# Substitutions in a minibinder against a bacterial helical protein

The target is a bacterial tetratricopeptide-like helical domain-containing protein.

Target sequence: MKADDVLEFWFQQCRPWQWFRRRDSFDALVRERFGEAVERALTGDLNHWSCAPSSGLALVLLLDQFPRQIWRGESKAFAGDPQALQLSLEALERGWIAAESQRPRRQFWLMPQLHSEDISVVRAVIPLLERHVDEATANVACRHLAELERFGRYLGRNLALARMSSPEETAFLNAGPGSRSGFASPPQSISPVENAGDGHGPAGAKPHRGVAGAEANGSAR

Starting binder sequence: LKGLTVEELYALAFFVEVNDDKIDKGLEDQLIEEIYDAMVDKGLGNAFDMFLFEDQLAKWASEE

Backbone model:
């Protein structure tokens, strides 16, 4: 398995609507083709891929994205998150994300930060998503931030991580889609057709590195 | 589907995703791809992908 096989599959062979949609047959394809590579990434056997931008991005996909598809509903879906977050933060610091010309690749570099349950990481990623990806993705991070501000964690992971939901969390999870985060219904105010201005990232954008790993462990979505 | 408004396209996608257990999977994939293509023509491809992302997350939260 080469890093380019991962990148070609994800960015060339997949349609973008397949990336985030749940579909058992697509998940089975990911497991069949990349399951061994994911296990090697999780055990550290592919850590040398972190030495260059392209192979580093492939390693992020094996640690962050593919486990979520292979182990839906299980704690192992999140097992790669600490390493993926570290790779993402290091790539940001080394200028690899800013140097990447393709928006989808910049997006997947930053997804480990959007997945973090560390509130300081998620707060800091919002202006980066506005700058490097788009407003729609940054708005997703804003809604993640709101959930973290209220509960300190992503409630949808509680069952998979064997975390007991509080009464308030249970009430929130049982509420209709419109009352939780405004999702599972058509978006109305997050259209990317806002005016030509850049997405308002500069106001309050103070990214902080250095909390990586500790809070990401039990918590990314 | 190119003749639909953004609002109509999102409403159709929402209907498809809410009725996931009631729609033939091949038809479902075809509908989502056609909606995606129509959204791309409007410059909203990644916005639609993010809608799918959050719909998936809502389903995680309710799947027990």
């Amino acid at each position: 398995m080469k890093a380019d096989d991962v990148l070609e599959f994800w960015f060339q062979q997949c349609r973008p609507w397949q990336w985030f949609r749940r579909r058992d047959s697509f998940d089975a394809l990911v497991r069949e083709r990349f399951g061994e590579a994911v296990e090697r990434a999780l055990t550290g056997d592919l850590n040398h891929w972190s030495c260059a931008p392209s192979s580093g991005l492939a390693l992020v996909l094996l640690l962050d994205q593919f486990p979520r598809q292979i182990w839906r509903g299980e704690s192992k879906a999140f097992a790669g998150d600490p390493q993926a977050l570290q790779l993402s933060l290091e790539a940001l610091e080394r200028g690899w994300i800013a140097a990447e010309s393709q928006r989808p690749r910049r997006q997947f570099w930053l997804m480990p930060q959007l997945h973090s349950e560390d509130i300081s990481v998620v707060r800091a990623v919002i202006p980066l998503l506005e700058r490097h990806v788009d407003e729609a993705t940054a708005n997703v991070a804003c809604r993640h931030l709101a959930e973290l501000e209220r509960f300190g964690r992503y409630l949808g992971r509680n069952l998979a991580l064997a975390r007991m939901s509080s009464p308030e969390e249970t009430a929130f999870l049982n509420a209709g889609p419109g009352s939780r985060s405004g999702f599972a219904s058509p978006p109305q105010s997050i259209s990317p057709v806002e005016n030509a201005g850049d997405g308002h990232g500069p106001a309050g954008a103070k990214p902080h590195r250095g909390v990586a790993g500790a809070e990401a462990n039990g918590s990314a979505r | 589907l190119k003749g639909l408004t953004v609002e109509e396209l999102y409403a159709l996608a929402f209907f498809v995703e809410v009725n996931d257990d009631k729609i033939d999977k091949g038809l479902e994939d075809q509908l989502i791809e056609e909606i995606y293509d129509a959204m791309v023509d409007k410059g909203l491809g990644n916005a639609f992908d993010m809608f799918l992302f959050e719909d998936q997350l809502a389903k995680w939260a309710s799947e027990e």

Every structure and outcome here is a computer prediction, with nothing measured in the lab.

## Round 1: p.Phe53Tyr/p.Glu54Ile

On binder helix 3, Phe53 nestles among target Phe20, Met111, Leu114, Val140 and His144, while Glu54 forms a salt bridge with target Arg143. What happens with tyrosine and isoleucine?

Predicted binding is improved, and this variant becomes the incumbent. In a shifted pose, the tyrosine hydrogen-bonds to target His115 and His144, and the isoleucine lies against target Val140 and Arg143. The hydroxyl may suit this partly polar pocket, though neither substitution is tested alone.

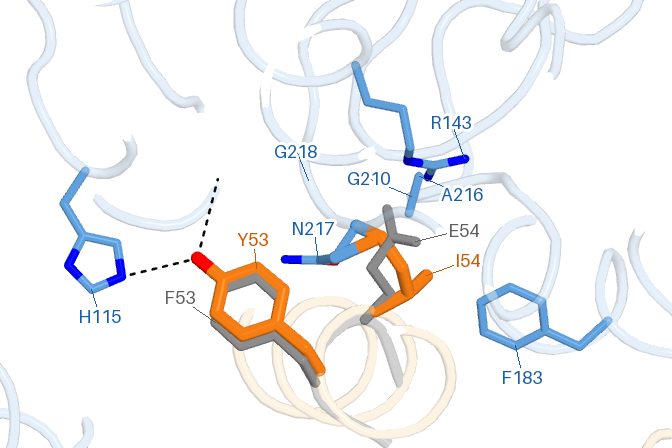
Close-up of p.Phe53Tyr/p.Glu54Ile, with old side chains gray, new ones orange, and target residues including His115, Arg143 and Phe183 blue. Throughout, dashed lines are the polar contacts of just the one model drawn; some don't hold up in repeat predictions, and the text doesn't count them.

## Round 2: p.Asp49Val/p.Glu64Gln

Binder Asp49, on helix 3, rests against target Pro16 and Phe20, and the binder's terminal Glu64 touches target Leu159. What does removing both charges do?

It is expected to enhance affinity, so both substitutions are kept. Valine retains the same nonpolar neighbours, which probably suit it better than they suit a carboxylate. Glutamine only grazes its partner.

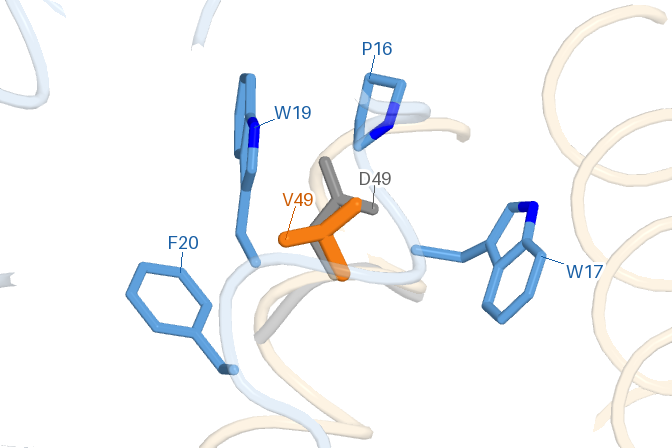
The p.Asp49Val site with target Pro16, Trp17, Trp19 and Phe20.

## Round 3: p.Ile54Glu/p.Asp55Phe

Binder Ile54 contacts target Val140 and Arg143, while its helix neighbour Asp55 has no lasting partner. Does restoring glutamate beside a new aromatic ring matter?

Predicted binding is unchanged, and the incumbent stays. The salt bridge returns and phenylalanine reaches target Pro177 and Phe183, but the binder moves and sheds other contacts, perhaps cancelling any gain.

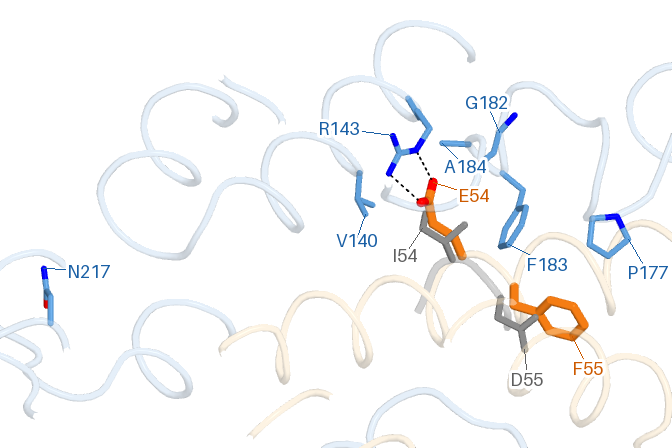
The p.Ile54Glu/p.Asp55Phe sites with target Val140, Arg143, Pro177 and Phe183.

## Round 4: p.Glu28Ser/p.Trp60Glu

Binder Glu28, on helix 2, pairs with target Arg21 and Arg23. Binder Trp60, on helix 3, touches target Gly73, Gly156 and Arg221. How do two smaller residues fare?

They are predicted to strengthen binding and join the incumbent. Serine hydrogen-bonds to target Arg21, which also gains binder Asp20 as a partner, and the new glutamate pairs with target Arg72. Better charge matching may outweigh the lost ring, but the two effects cannot be separated.

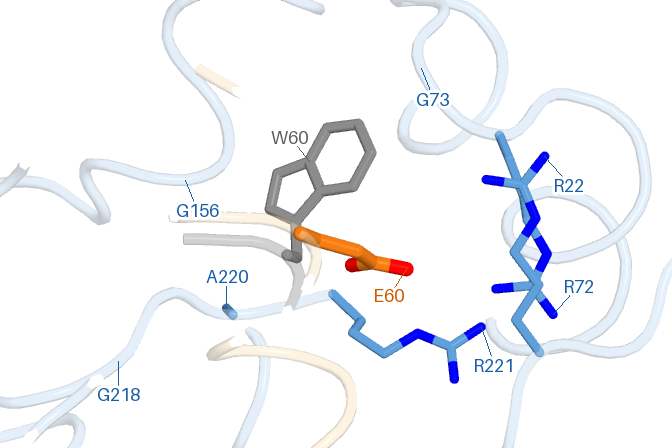
The p.Trp60Glu site with target Arg22, Arg72, Gly73 and Gly156.

## Round 5: p.Asp55Tyr/p.Ala58Gln

On binder helix 3, Asp55 brushes target Ala184 and Ala58 meets target Arg180. What do larger side chains bring?

They are predicted to be harmless, but are not kept. The pose shifts, tyrosine finds no stable partner, and glutamine merely repeats alanine's contact, so the added bulk seems unused.

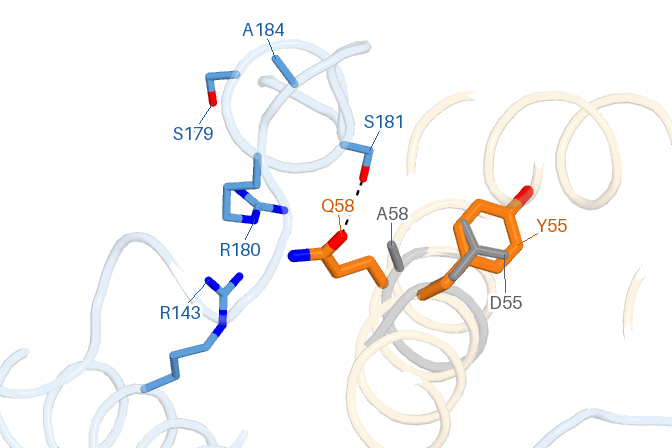
The p.Asp55Tyr/p.Ala58Gln sites with target Arg143, Arg180 and Ala184.

## Round 6: p.Glu33Leu/p.Ile54Ala

Binder Glu33, on helix 2, makes a salt bridge to target Arg15 and a hydrogen bond to target Trp17. Binder Ile54 leans on target Val140 and Arg143. What follows from leucine and alanine?

The pair is predicted to be tolerated, leaving the incumbent in place. As the binder resettles, leucine still touches target Trp17 and alanine meets target Phe183. The glutamate's polar bonds appear dispensable.

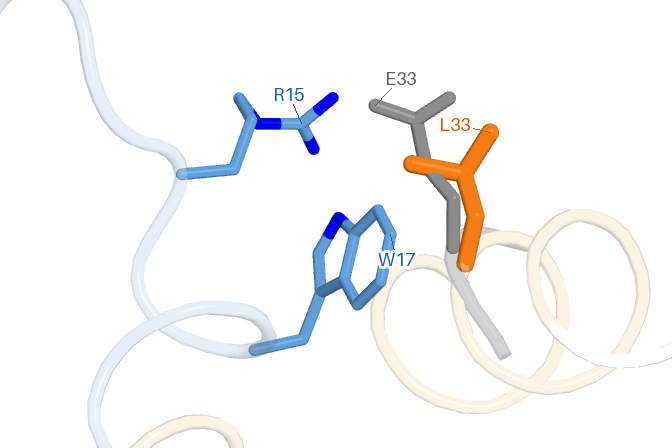
The p.Glu33Leu site with target Arg15 and Trp17.

## Round 7: p.Phe14Gln/p.Ile54Trp

Binder Phe14, on helix 1, touches target Phe183, and binder Ile54 again adjoins target Val140 and Arg143. What if the first loses its ring and the second becomes aromatic?

Predicted binding stays level, and neither is retained. In a shifted pose, tryptophan spreads onto target His144, Phe183, Pro186 and Pro187. Glutamine scarcely reaches the target and binder Tyr53 loses its bond to target His115, possibly offsetting that packing.

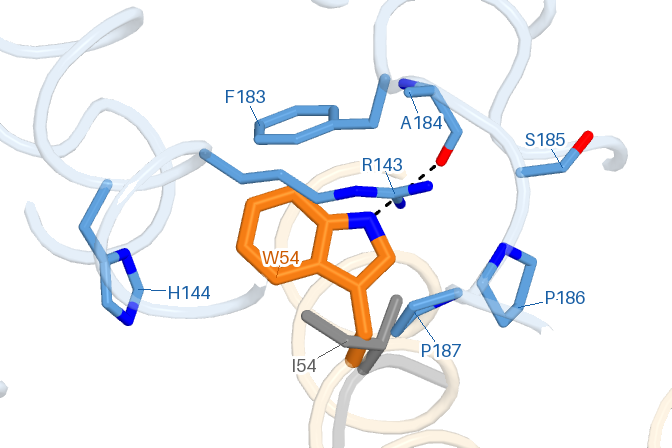
The p.Ile54Trp site with target Arg143, His144, Phe183 and Pro186.

## Round 8: p.Met50Leu/p.Phe51Ala

On binder helix 3, Met50 covers target Ala136, Thr137 and Val140, and Phe51 meets target Pro186. How do leucine and alanine compare?

Expected affinity is about the same, so the incumbent holds. Leucine covers the same patch and alanine touches target Phe183. A shift gives binder helix 1 new contacts that may compensate for the missing ring.

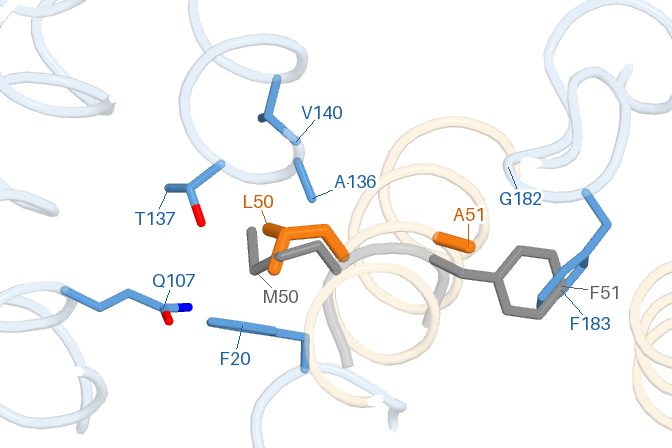
The p.Met50Leu/p.Phe51Ala sites with target Ala136, Thr137, Val140 and Phe183.

## Round 9: p.Phe14Ile/p.Glu17Asn

On binder helix 1, Phe14 contacts target Phe183 and Glu17 pairs with target Arg21. What happens without the ring and the charge?

Predicted binding is unchanged, as is the incumbent. Isoleucine only skims the target, while asparagine hydrogen-bonds to the same arginine, suggesting that a neutral partner suffices here.

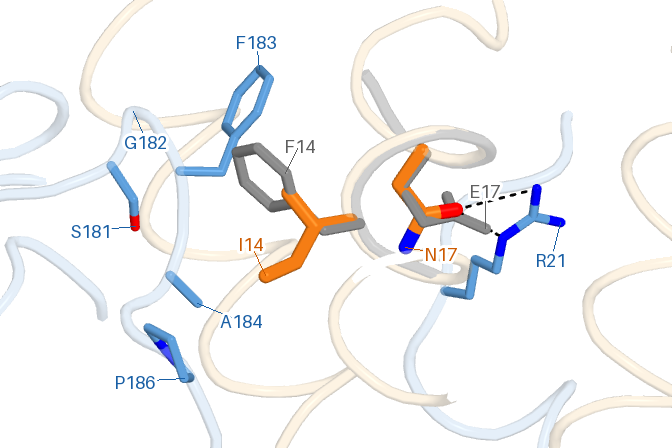
The p.Phe14Ile/p.Glu17Asn sites with target Arg21, Phe183, Ala184 and Pro186.

## Round 10: p.Asp29Asn/p.Asn46Thr

Binder Asp29, on helix 2, forms salt bridges with target Arg21 and Arg23. Binder Asn46, on helix 3, hydrogen-bonds to target Arg103, Gln107, Asp134 and Thr137. What comes of altering both networks?

The substitutions are predicted to be tolerated, without being adopted. The pose moves, and the new asparagine hydrogen-bonds to both arginines, while threonine simply rests on target Asp134. The contacts do not explain why the lost bonds cost so little.

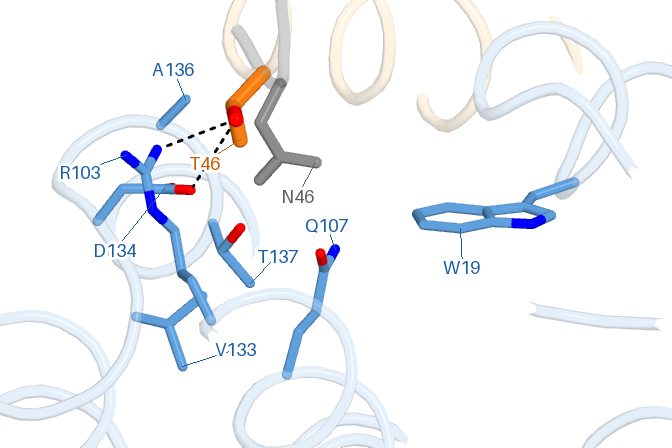
The p.Asn46Thr site with target Arg103, Gln107, Asp134 and Thr137.

## Round 11: p.Asp37Glu/p.Gln56Glu

Binder Asp37, on helix 2, pairs with target Arg15. Binder Gln56, on helix 3, touches target Phe20 and bonds to the backbone of target Arg22. What do two glutamates do?

They leave predicted binding unchanged and are set aside. The first preserves its salt bridge and the second forms one with target Arg22. Binder Glu60 switches there from target Arg72, so the gain in pairing may be offset.

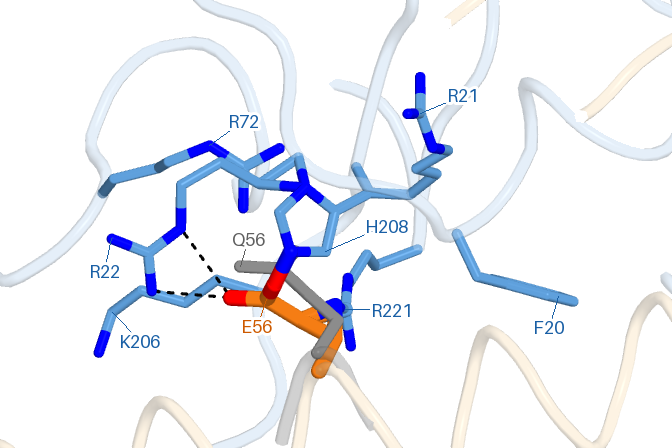
The p.Gln56Glu site with target Phe20, Arg21, Arg22 and Arg72.

## Round 12: p.Glu33His/p.Tyr53Arg

Binder Glu33 engages target Arg15 and Trp17, while binder Tyr53 fills the pocket beside target His115 and His144. How are histidine and arginine received?

The pair is predicted to be harmless, and the incumbent remains. Histidine hydrogen-bonds to both of glutamate's partners. Arginine loses much of the packing but still touches target Phe20 and bonds to target His115, which may be enough.

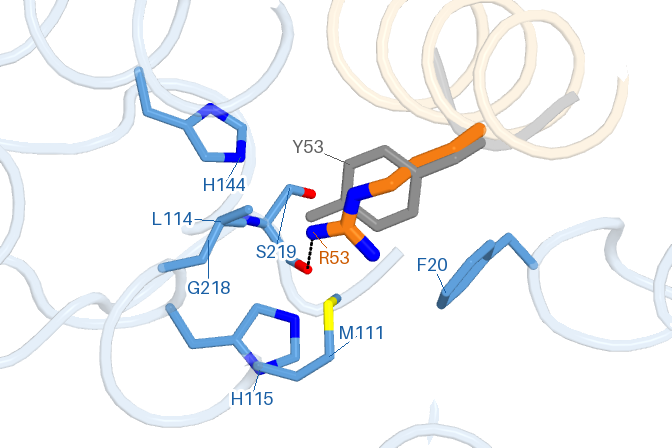
The p.Tyr53Arg site with target Phe20, Met111, His115 and His144.

## Round 13: p.Tyr10Gln/p.Ser28Lys

Binder Tyr10, on helix 1, lies against target Pro186, and binder Ser28 hydrogen-bonds to target Arg21. What do glutamine and lysine change?

Together they are expected to reduce affinity, and both are dropped. Lysine puts a positive charge near that arginine, the pose shifts, and binder Asp20 loses its bridges to target Arg21 and Arg23. Repulsion is a plausible cause, although glutamine's scant contact could also contribute.

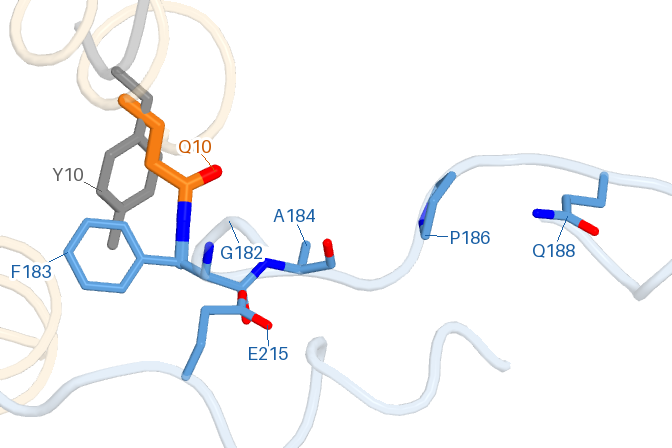
The p.Tyr10Gln site with target Phe183, Ala184 and Pro186.

## Round 14: p.Glu33Asp/p.Glu63Leu

Binder Glu33 bonds to target Arg15 and Trp17, while Glu63, ending binder helix 3, hardly reaches target Arg22. What if one acid is shortened and the other made nonpolar?

Predicted binding holds steady, and the incumbent stands. Aspartate keeps both bonds and adds a salt bridge to target Arg209, while leucine just grazes target Leu159, probably too peripheral to matter.

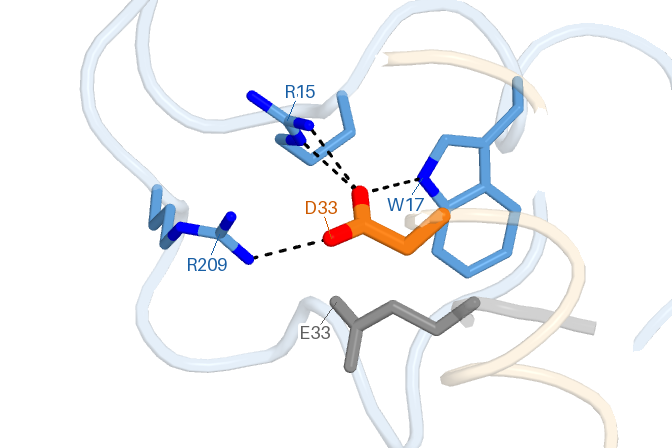
The p.Glu33Asp site with target Arg15, Trp17 and Arg209.

## Round 15: p.Ile32Val/p.Asn46His

Binder Ile32, on helix 2, sits against target Trp17 and Arg21, and binder Asn46 makes its hydrogen bonds around target Asp134. How do valine and histidine fare?

They are predicted to be tolerated, but are not carried forward. In a shifted pose, valine retains both neighbours and histidine touches target Asp134 and Ala216 without hydrogen bonds, again suggesting that the network is optional.

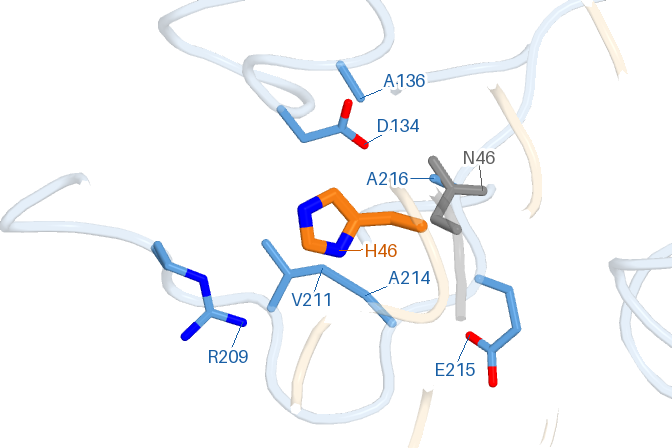
The p.Asn46His site with target Asp134, Ala136 and Ala216.

## What the target wants from a binder

The best design comes from round 4 and carries p.Glu28Ser/p.Asp49Val/p.Phe53Tyr/p.Glu54Ile/p.Trp60Glu/p.Glu64Gln. Its predicted binding is greatly improved over the start, and its interface is modelled with confidence.

Final binder sequence: LKGLTVEELYALAFFVEVNDDKIDKGLSDQLIEEIYDAMVDKGLGNAFVMFLYIDQLAKEASEQ

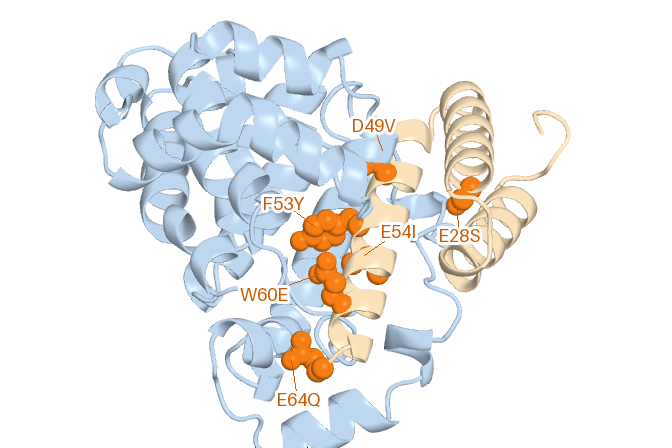
The final complex, with the target pale blue, the binder pale orange, and side chains that differ from the start as orange spheres.

Binder helices 2 and 3 carry most of the interface. Since substitutions come in pairs, the preferences of single positions are inferences. The predictions favor nonpolar side chains at binder positions 49 and 50, facing target Pro16, Phe20 and Val140. At binder position 53 they favor a long side chain with a hydrogen-bonding tip, with tyrosine in the best design and arginine tolerated. Binder Ile32, Tyr36 and Leu52 cover target Trp17, though the latter two go untested.

Around target Arg15, Arg21, Arg23 and Arg72, the predictions favor acidic or neutral polar partners, including binder Ser28 and Glu60. Binder positions 14, 33, 46, 54 and 55 accept varied chemistry, and extra bulk there brings no predicted gain. The combination to avoid is a positive charge at binder position 28, beside target Arg21, together with loss of the aromatic ring at binder position 10.